# Fitting a helical minibinder to PurS

How can a small protein grip a surface where greasy side chains lie among charges, amides and backbone groups? It has to cover the nonpolar parts without stranding polar groups that give up their water. That is the problem posed by this site on PurS, a subunit of bacterial phosphoribosylformylglycinamidine synthase. All structures and outcomes here come from computation rather than measurement, and real binding may differ.

Target sequence: MMVTVTFCSFALSLFCFSPMKYIAEIDIMPQKEILDPQGKAVKLGLHNLHMDTIDNVRIGKHIRLEVEADSEVQARETVDSACRQLLANLIMEEYSFSLHTA

Starting binder, 74 residues: GSPREKFEKYTKAYDLAKKYLKKAQELKKEGKKEEVLKAIEEFKRKLKEILEDDELEEEVLESYEKVFERLKKQ

Computed backbone of the complex, before any changes:
Amino acid sequence: MMVTVTFCSFALSLFCFSPMKYIAEIDIMPQKEILDPQGKAVKLGLHNLHMDTIDNVRIGKHIRLEVEADSEVQARETVDSACRQLLANLIMEEYSFSLHTA
Amino acid sequence: GSPREKFEKYTKAYDLAKKYLKKAQELKKEGKKEEVLKAIEEFKRKLKEILEDDELEEEVLESYEKVFERLKKQ
Repeated sequence: MMVTVTFCSFALSLFCFSPMKYIAEIDIMPQKEILDPQGKAVKLGLHNLHMDTIDNVRIGKHIRLEVEADSEVQARETVDSACRQLLANLIMEEYSFSLHTA
Repeated sequence: GSPREKFEKYTKAYDLAKKYLKKAQELKKEGKKEEVLKAIEEFKRKLKEILEDDELEEEVLESYEKVFERLKKQ
């Protein structure tokens, strides 16, 4: 009886608190058809340093964040929503991300 | 200017574009067409101040005008 109650409490605690921590690795880049002035500036600077074989420099940002979710599917939905609503400017940018467990 | 100073200038231009495009998109969703046009004109003015007739100024302006035209069509 006591052991059974303790086991049920432990199992219930795991089930009721199934929070998973996911790490999202997010890349945000200017859309391919849009001029990237940051990349143009970098290219000019590298050519001034005599690295003339470098071309098509594109500059973006990498965002790493944690999210608690009940499943990988839910974590993916949360991260995608964050990208669409805040992290990326979808008029000028595109994004991609991957998830892994913390 | 130095290559680092040019990079900072173009970084400011890119950040300005993102700020104003987001503002214009939100204003468009609210049906505020006159305010969208005002935001676009303010962006162009500030962008010219940042670029100060740099060699890429016209190319950058032309590229962003295409982006604003897409925004207005949505």

The binder meets the target with its first and third helices. Each step makes one or more replacements in the reference, the best design so far. Target residues are marked as the target's, and all others belong to the binder.

## Step 1. Lys22Arg + Glu65Met

Should I expect Lys22Arg + Glu65Met to leave binding intact, or change it?

Prediction: Change it, for the better. On the first helix, Lys22 only grazes the target's Asn89, whereas Arg22 hydrogen-bonds to the backbone of the target's Leu86. Arginine's reach and multiple donors suit a backbone carbonyl. Position 65, on the third helix, makes no lasting contact with either side chain. The new bond is a plausible cause, though the two replacements are not tested apart. Both are carried forward.

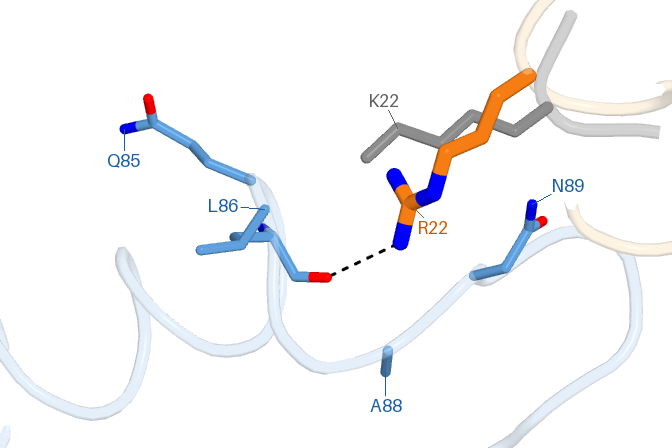
Lys22Arg, with the old side chain in gray, the new one in orange and the target's Gln85, Leu86, Ala88 and Asn89 in blue. Throughout, dashed lines are the polar contacts of just the one model drawn; the description keeps to bonds found in a majority of the models.

## Step 2. Phe7Ala + Tyr14Phe + Lys18Arg

Does binding rise after Phe7Ala + Tyr14Phe + Lys18Arg?

Prediction: No, it falls sharply. In the reference, Phe7 covers the target's Gln38, Ala41, Val42 and Ile59, while Tyr14 hydrogen-bonds and Lys18 forms a salt bridge to the target's Glu93. The variant cannot be placed reliably, so its contacts are unknown. Removing a large nonpolar group and a bonding hydroxyl from the first helix could be costly, but the blame cannot be divided. The reference stands.

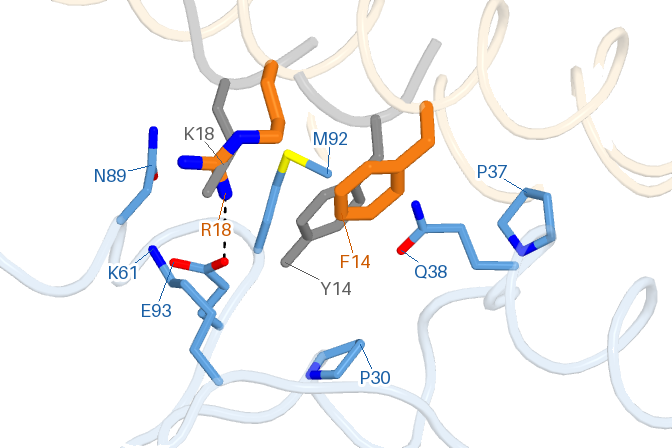
Lys18Arg and Tyr14Phe near the target's Pro30, Pro37, Lys61, Met92 and Glu93.

## Step 3. Tyr10Ala

Would you expect Tyr10Ala to destabilise the complex?

Prediction: No, the complex is likely stabilised. Tyr10 lies against the target's Pro37, Gln38 and Ala41, at the start of a target helix, and alanine still reaches the first two. Thr11 now packs against the target's Gln38, Tyr14 against its Pro37 and Leu56 against its Leu44, although Pro3, Lys6 and Phe7 each give up a contact. A small, helix-favoring residue may let the two surfaces settle together more easily. Ala10 is kept.

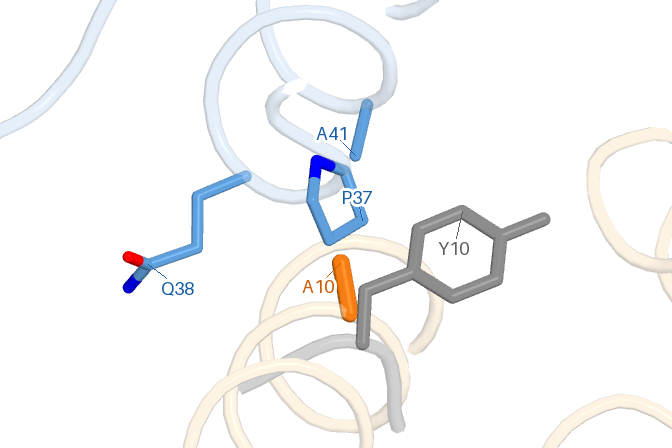
Tyr10Ala beside the target's Pro37, Gln38 and Ala41.

## Step 4. Thr11Ser + Leu56Glu

Should Thr11Ser + Leu56Glu be considered a gain-of-binding variant?

Prediction: No, it loses a great deal of binding. Thr11 both hydrogen-bonds to and packs against the target's Gln38, which serine hardly reaches. On the third helix, Leu56 rests on the target's Lys40 and Leu44, and glutamate trades this packing for a salt bridge to that lysine. An exposed ion pair probably cannot repay the lost packing and hydrogen bond. Neither replacement is kept.

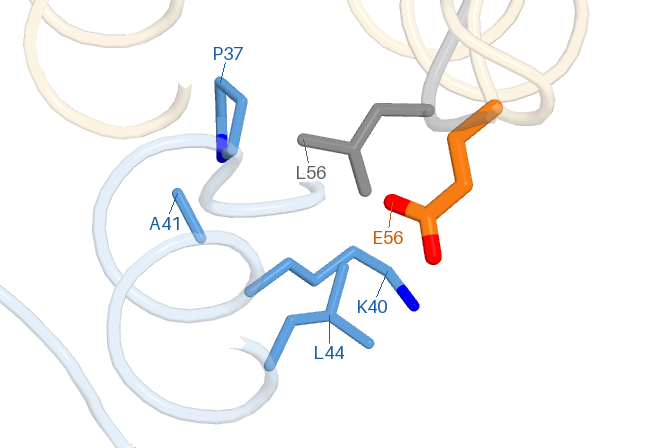
Leu56Glu with the target's Pro37, Lys40, Ala41 and Leu44.

## Step 5. Phe7His

Is the design a worse binder than the reference after Phe7His?

Prediction: Yes, it binds far worse. Phe7 packs against the target's Gln38 and Val42, but histidine holds only the valine. Farther off, Leu56 leaves the target's Leu44 and Arg70 loses its salt bridge to the target's Glu33. Histidine's smaller, polar ring is harder to strip of water, which suggests that this spot prefers a nonpolar side chain. Phe7 stays.

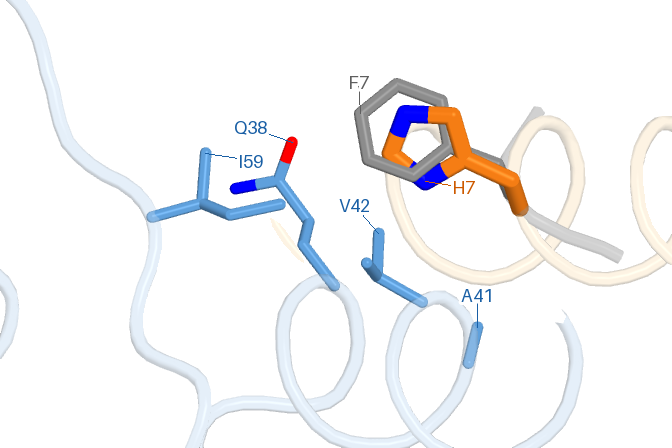
Phe7His facing the target's Gln38, Ala41, Val42 and Ile59.

## Step 6. Tyr14Phe + Arg22Gly

What does Tyr14Phe + Arg22Gly do to binding?

Prediction: It impairs binding severely. Phe14 retains most of tyrosine's packing, on the target's Pro30, Pro37, Met92 and Glu93, but loses the target's Gln38 and has no hydroxyl for that glutamate. Arg22 only brushes the target in this reference, and glycine does less still while tending to loosen a helix. Either the missing bond or a floppier helix could explain the drop. The pair is discarded.

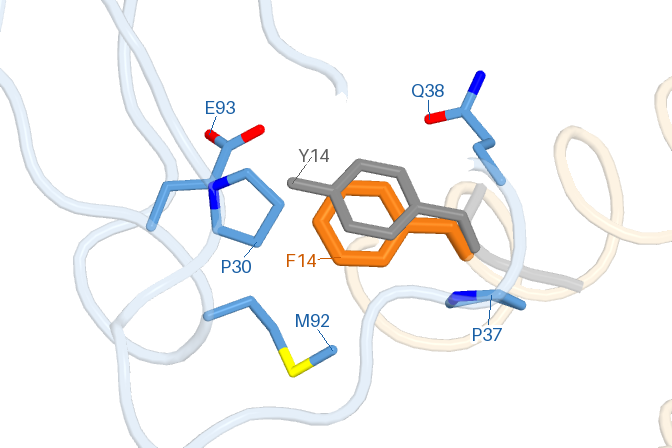
Tyr14Phe among the target's Pro30, Pro37, Gln38, Met92 and Glu93.

## Step 7. Glu59Tyr

Should I expect Glu59Tyr to preserve binding, or alter it?

Prediction: Alter it, much for the worse. On the third helix, Glu59 touches the target's Leu35 and forms a salt bridge with its Lys40. Tyrosine packs against both but carries no charge, while Tyr14 slips off the target's Pro37 and Tyr64 off its Ile34. The lost charge pairing, the extra bulk or both may be responsible. Glu59 remains.

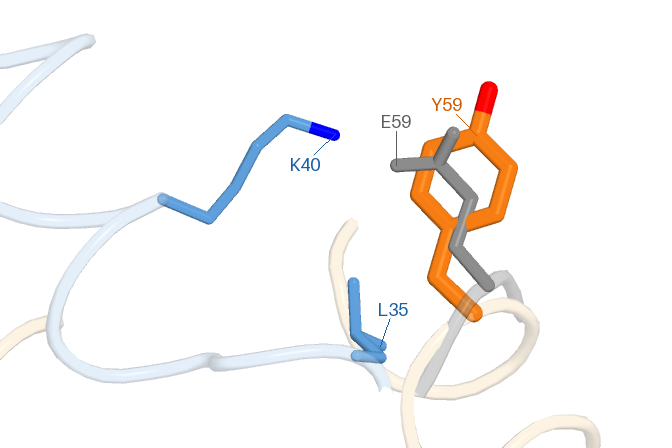
Glu59Tyr next to the target's Leu35 and Lys40.

## Step 8. Phe7Leu + Lys18Arg

Does binding go up with Phe7Leu + Lys18Arg?

Prediction: Yes, it rises. Leu7 covers the target's Gln38 and Val42 as phenylalanine does, so an aromatic ring appears unnecessary. Arg18 preserves the salt bridge to the target's Glu93 and the backbone hydrogen bond with its Asn89, and shifts some packing from that asparagine to the glutamate. It remains near the like charge of the target's Lys61. Such similar contacts do not clearly explain the gain. Both replacements enter the reference.

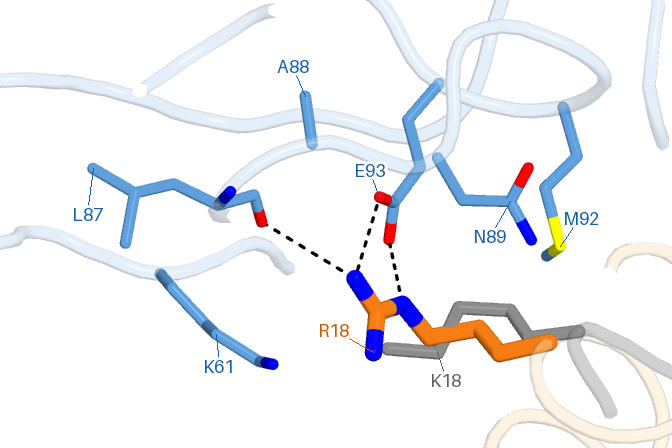
Lys18Arg near the target's Lys61, Asn89, Met92 and Glu93.

## Step 9. Leu21Lys + Glu55Ala + Leu56Ile

Would you expect Leu21Lys + Glu55Ala + Leu56Ile to make the complex less stable?

Prediction: Yes, it is likely to be greatly destabilised. In the reference, Leu21 sits on the target's Ile91 and Met92, the loop residue Glu55 skims its Leu44, and Leu56 packs against its Lys40 and Leu44. No trustworthy arrangement emerges for the variant. Putting a charge on the greasy patch under position 21 is the chief suspect, though the other replacements may contribute. All three are dropped.

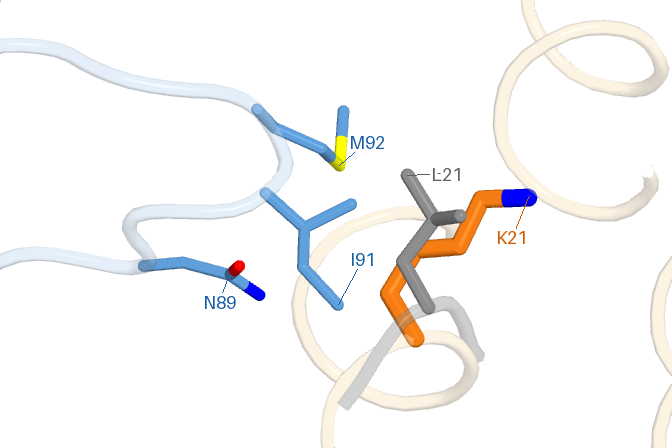
Leu21Lys beside the target's Asn89, Ile91 and Met92.

## Step 10. Ala10Tyr

Does Ala10Tyr count as a gain-of-binding variant?

Prediction: No, it loses binding. The ring regains the target's Ala41, and Arg22 bonds again to the backbone of the target's Leu86. However, Thr11 no longer packs on the target's Gln38, Tyr14 leaves its Pro37, and Arg18 loses the backbone bond with its Asn89. Together with step 3, this suggests that bulk at position 10 hinders the fit even while adding a contact. Alanine stays.

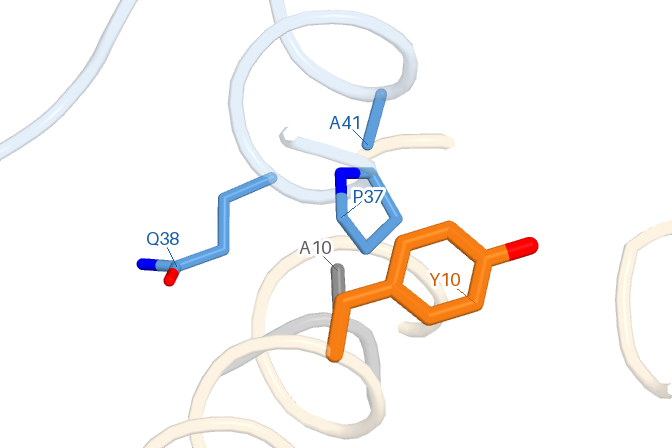
Ala10Tyr against the target's Pro37, Gln38 and Ala41.

## Step 11. Ala17Leu + Lys66Arg + Lys72Leu

Is the design a poorer binder than the reference after Ala17Leu + Lys66Arg + Lys72Leu?

Prediction: No, it binds better. Position 17 on the first helix touches the target's Met92 before and after, and leucine offers more nonpolar surface to that flexible side chain. Positions 66 and 72 have no persistent contact in either design. Pro3 and Lys6 pick up the target's Leu44, while Thr11 and Tyr14 lose some packing. Fuller coverage of the methionine may help, but effects on the binder's own fold cannot be excluded. All three are carried forward.

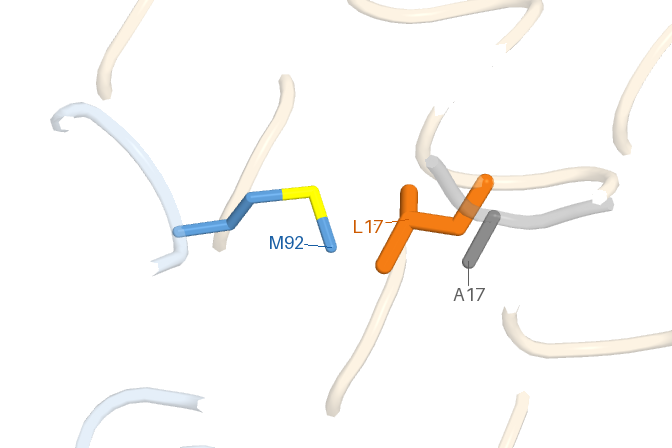
Ala17Leu beside the target's Met92.

## Step 12. Pro3Phe + Ser63His + Tyr64Phe

How does Pro3Phe + Ser63His + Tyr64Phe affect binding?

Prediction: It impairs binding. Pro3 rests on the target's Leu44 and Gly45, and phenylalanine exchanges the leucine for the target's Val42. On the third helix, His63 still touches the target's Leu35 but lacks serine's hydrogen bond to its backbone. Phe64 keeps the target's Pro37 and loses its Ile34. A weaker hold on this target loop is one possible cause. The reference is unchanged.

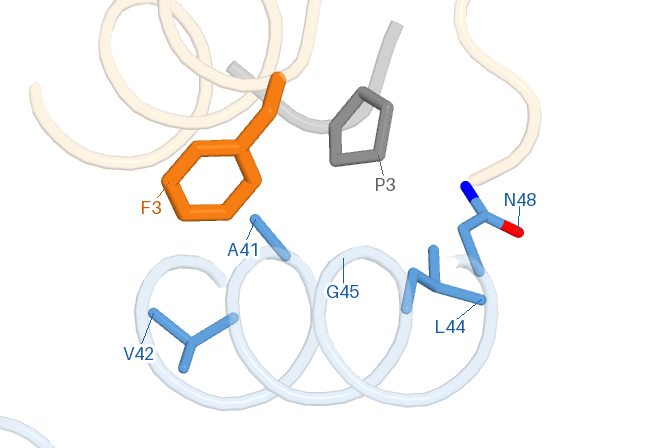
Pro3Phe near the target's Val42, Leu44 and Gly45.

## Step 13. Leu7Ile + Arg70Leu

Should I expect binding to stay the same with Leu7Ile + Arg70Leu, or to change?

Prediction: It changes, much for the worse. Ile7 still meets the target's Val42 but moves from its Gln38 to its Ala41. Arg70, late in the third helix, hydrogen-bonds to the target's Gln31 and Ile91 backbone and pairs with its Glu33. Leucine can do none of this and scarcely reaches the target's Ile91. Losing that polar network probably matters most, although isoleucine is not tested alone. Neither is adopted.

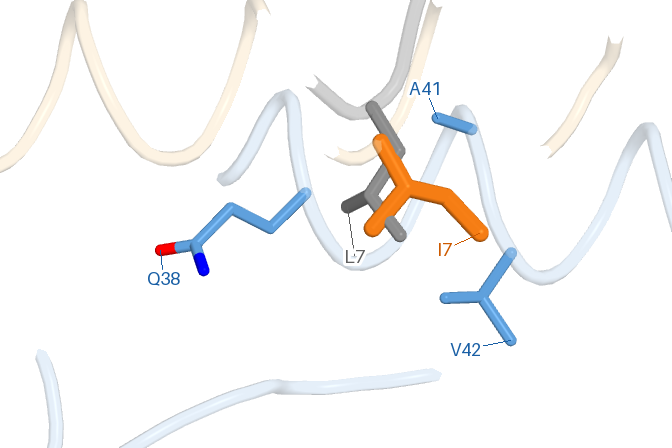
Leu7Ile facing the target's Gln38, Ala41 and Val42.

## Step 14. Lys6Trp + Gln25Asn

Does binding increase after Lys6Trp + Gln25Asn?

Prediction: No, it falls steeply. Trp6 packs against the target's Leu44, as lysine already does. Asn25, one carbon shorter than glutamine, keeps the target's Ile91 but misses the hydrogen bond to its Asn89. Leu21 and Arg22 also leave that asparagine, and Thr11 loses its bond to the target's Gln38. Shorter reach or added bulk may unsettle the first helix. Both replacements are set aside.

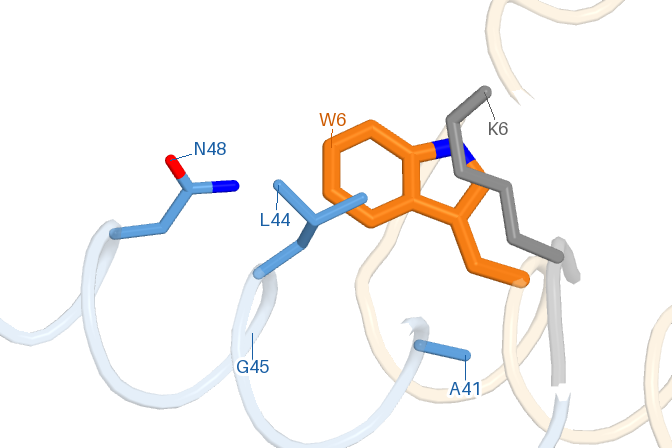
Lys6Trp with the target's Ala41, Leu44, Gly45 and Asn48.

## Step 15. Leu21Glu + Arg22Glu

Would you expect Leu21Glu + Arg22Glu to destabilise the complex?

Prediction: Yes, probably by a wide margin. Glu21 hydrogen-bonds to the target's Asn89 and still touches its Ile91, but gives up leucine's contact with its Met92. Glu22 cannot donate arginine's bond to the backbone of the target's Leu86, and Gln25 loses its contacts too. Acids seem ill suited to nonpolar side chains and backbone carbonyls, and step 9 likewise puts a charge at position 21. The reference holds.

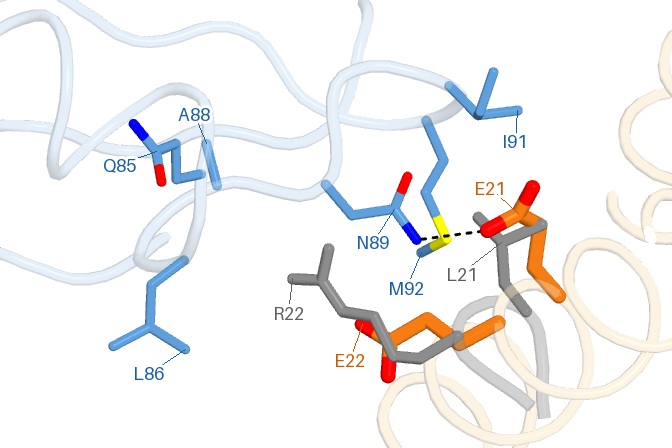
Leu21Glu and Arg22Glu near the target's Leu86, Asn89, Ile91 and Met92.

## Step 16. Gln25Met + Val60Met

Should Gln25Met + Val60Met be considered a gain-of-binding variant?

Prediction: No, it loses binding heavily. Met25 keeps the target's Ile91 but cannot replace glutamine's bond to its Asn89, although Arg22 now bonds there. On the third helix, Met60 adds the target's Leu35 to valine's contact with its Pro37, while Tyr64 loses the target's Ile34. Crowding at position 60 or the missing amide at 25 may be responsible, but the contacts do not account for so large a drop. Neither is kept.

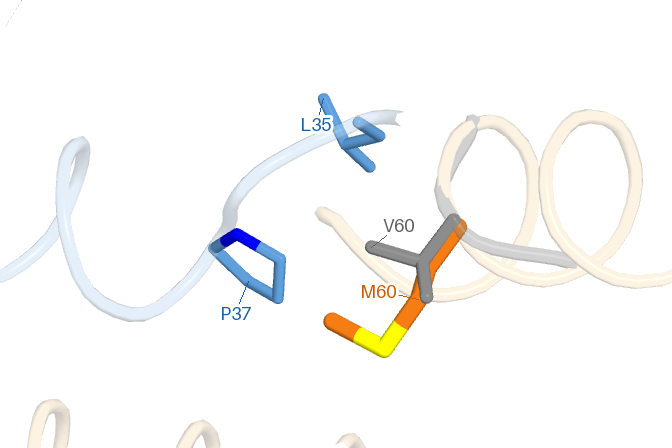
Val60Met beside the target's Leu35 and Pro37.

## The resulting design

The best design is the one from step 11, carrying Phe7Leu + Tyr10Ala + Ala17Leu + Lys18Arg + Lys22Arg + Glu65Met + Lys66Arg + Lys72Leu. It is predicted to bind far better than the starting binder, with a confidently modelled interface.

Final sequence: GSPREKLEKATKAYDLLRKYLRKAQELKKEGKKEEVLKAIEEFKRKLKEILEDDELEEEVLESYMRVFERLLKQ

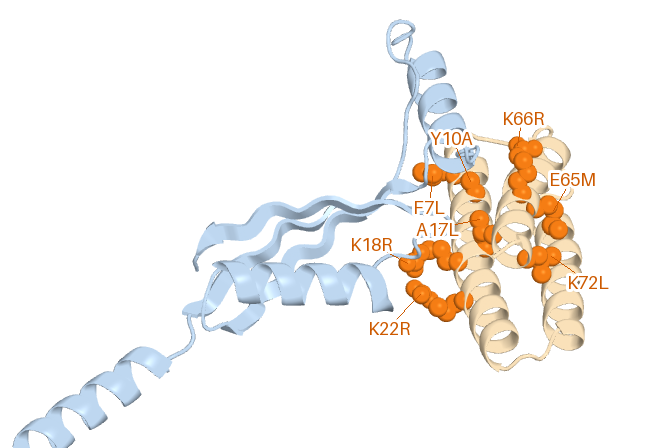
The whole final complex, with the target in pale blue, the binder in pale orange and side chains that differ from the start as orange spheres.

## What does this target want from a binder?

Against the target's helix, the predictions favor nonpolar leucine at position 7, small alanine at 10, threonine at 11 to bond with the target's Gln38, and leucine at 56 along its Lys40. Over the target's Ile91 and Met92, they favor nonpolar cover from Leu17 and Leu21, with Val67 and Leu71 alongside.

Around this packing, they favor polar groups of the right reach. Tyr14 and Arg18 engage the target's Glu93, Arg22 its Leu86 backbone, Gln25 its Asn89 and Ser63 its Leu35 backbone. Arg70 ties together the target's Gln31, Glu33 and Ile91 backbone. Many of these preferences rest on combined replacements and so remain tentative.

Single replacements give the clearest predicted warnings, against histidine at 7 and tyrosine at 10 or 59. Combined ones also argue against charge at 21 and against removing the hydrogen-bonding groups at 14, 25, 63 and 70.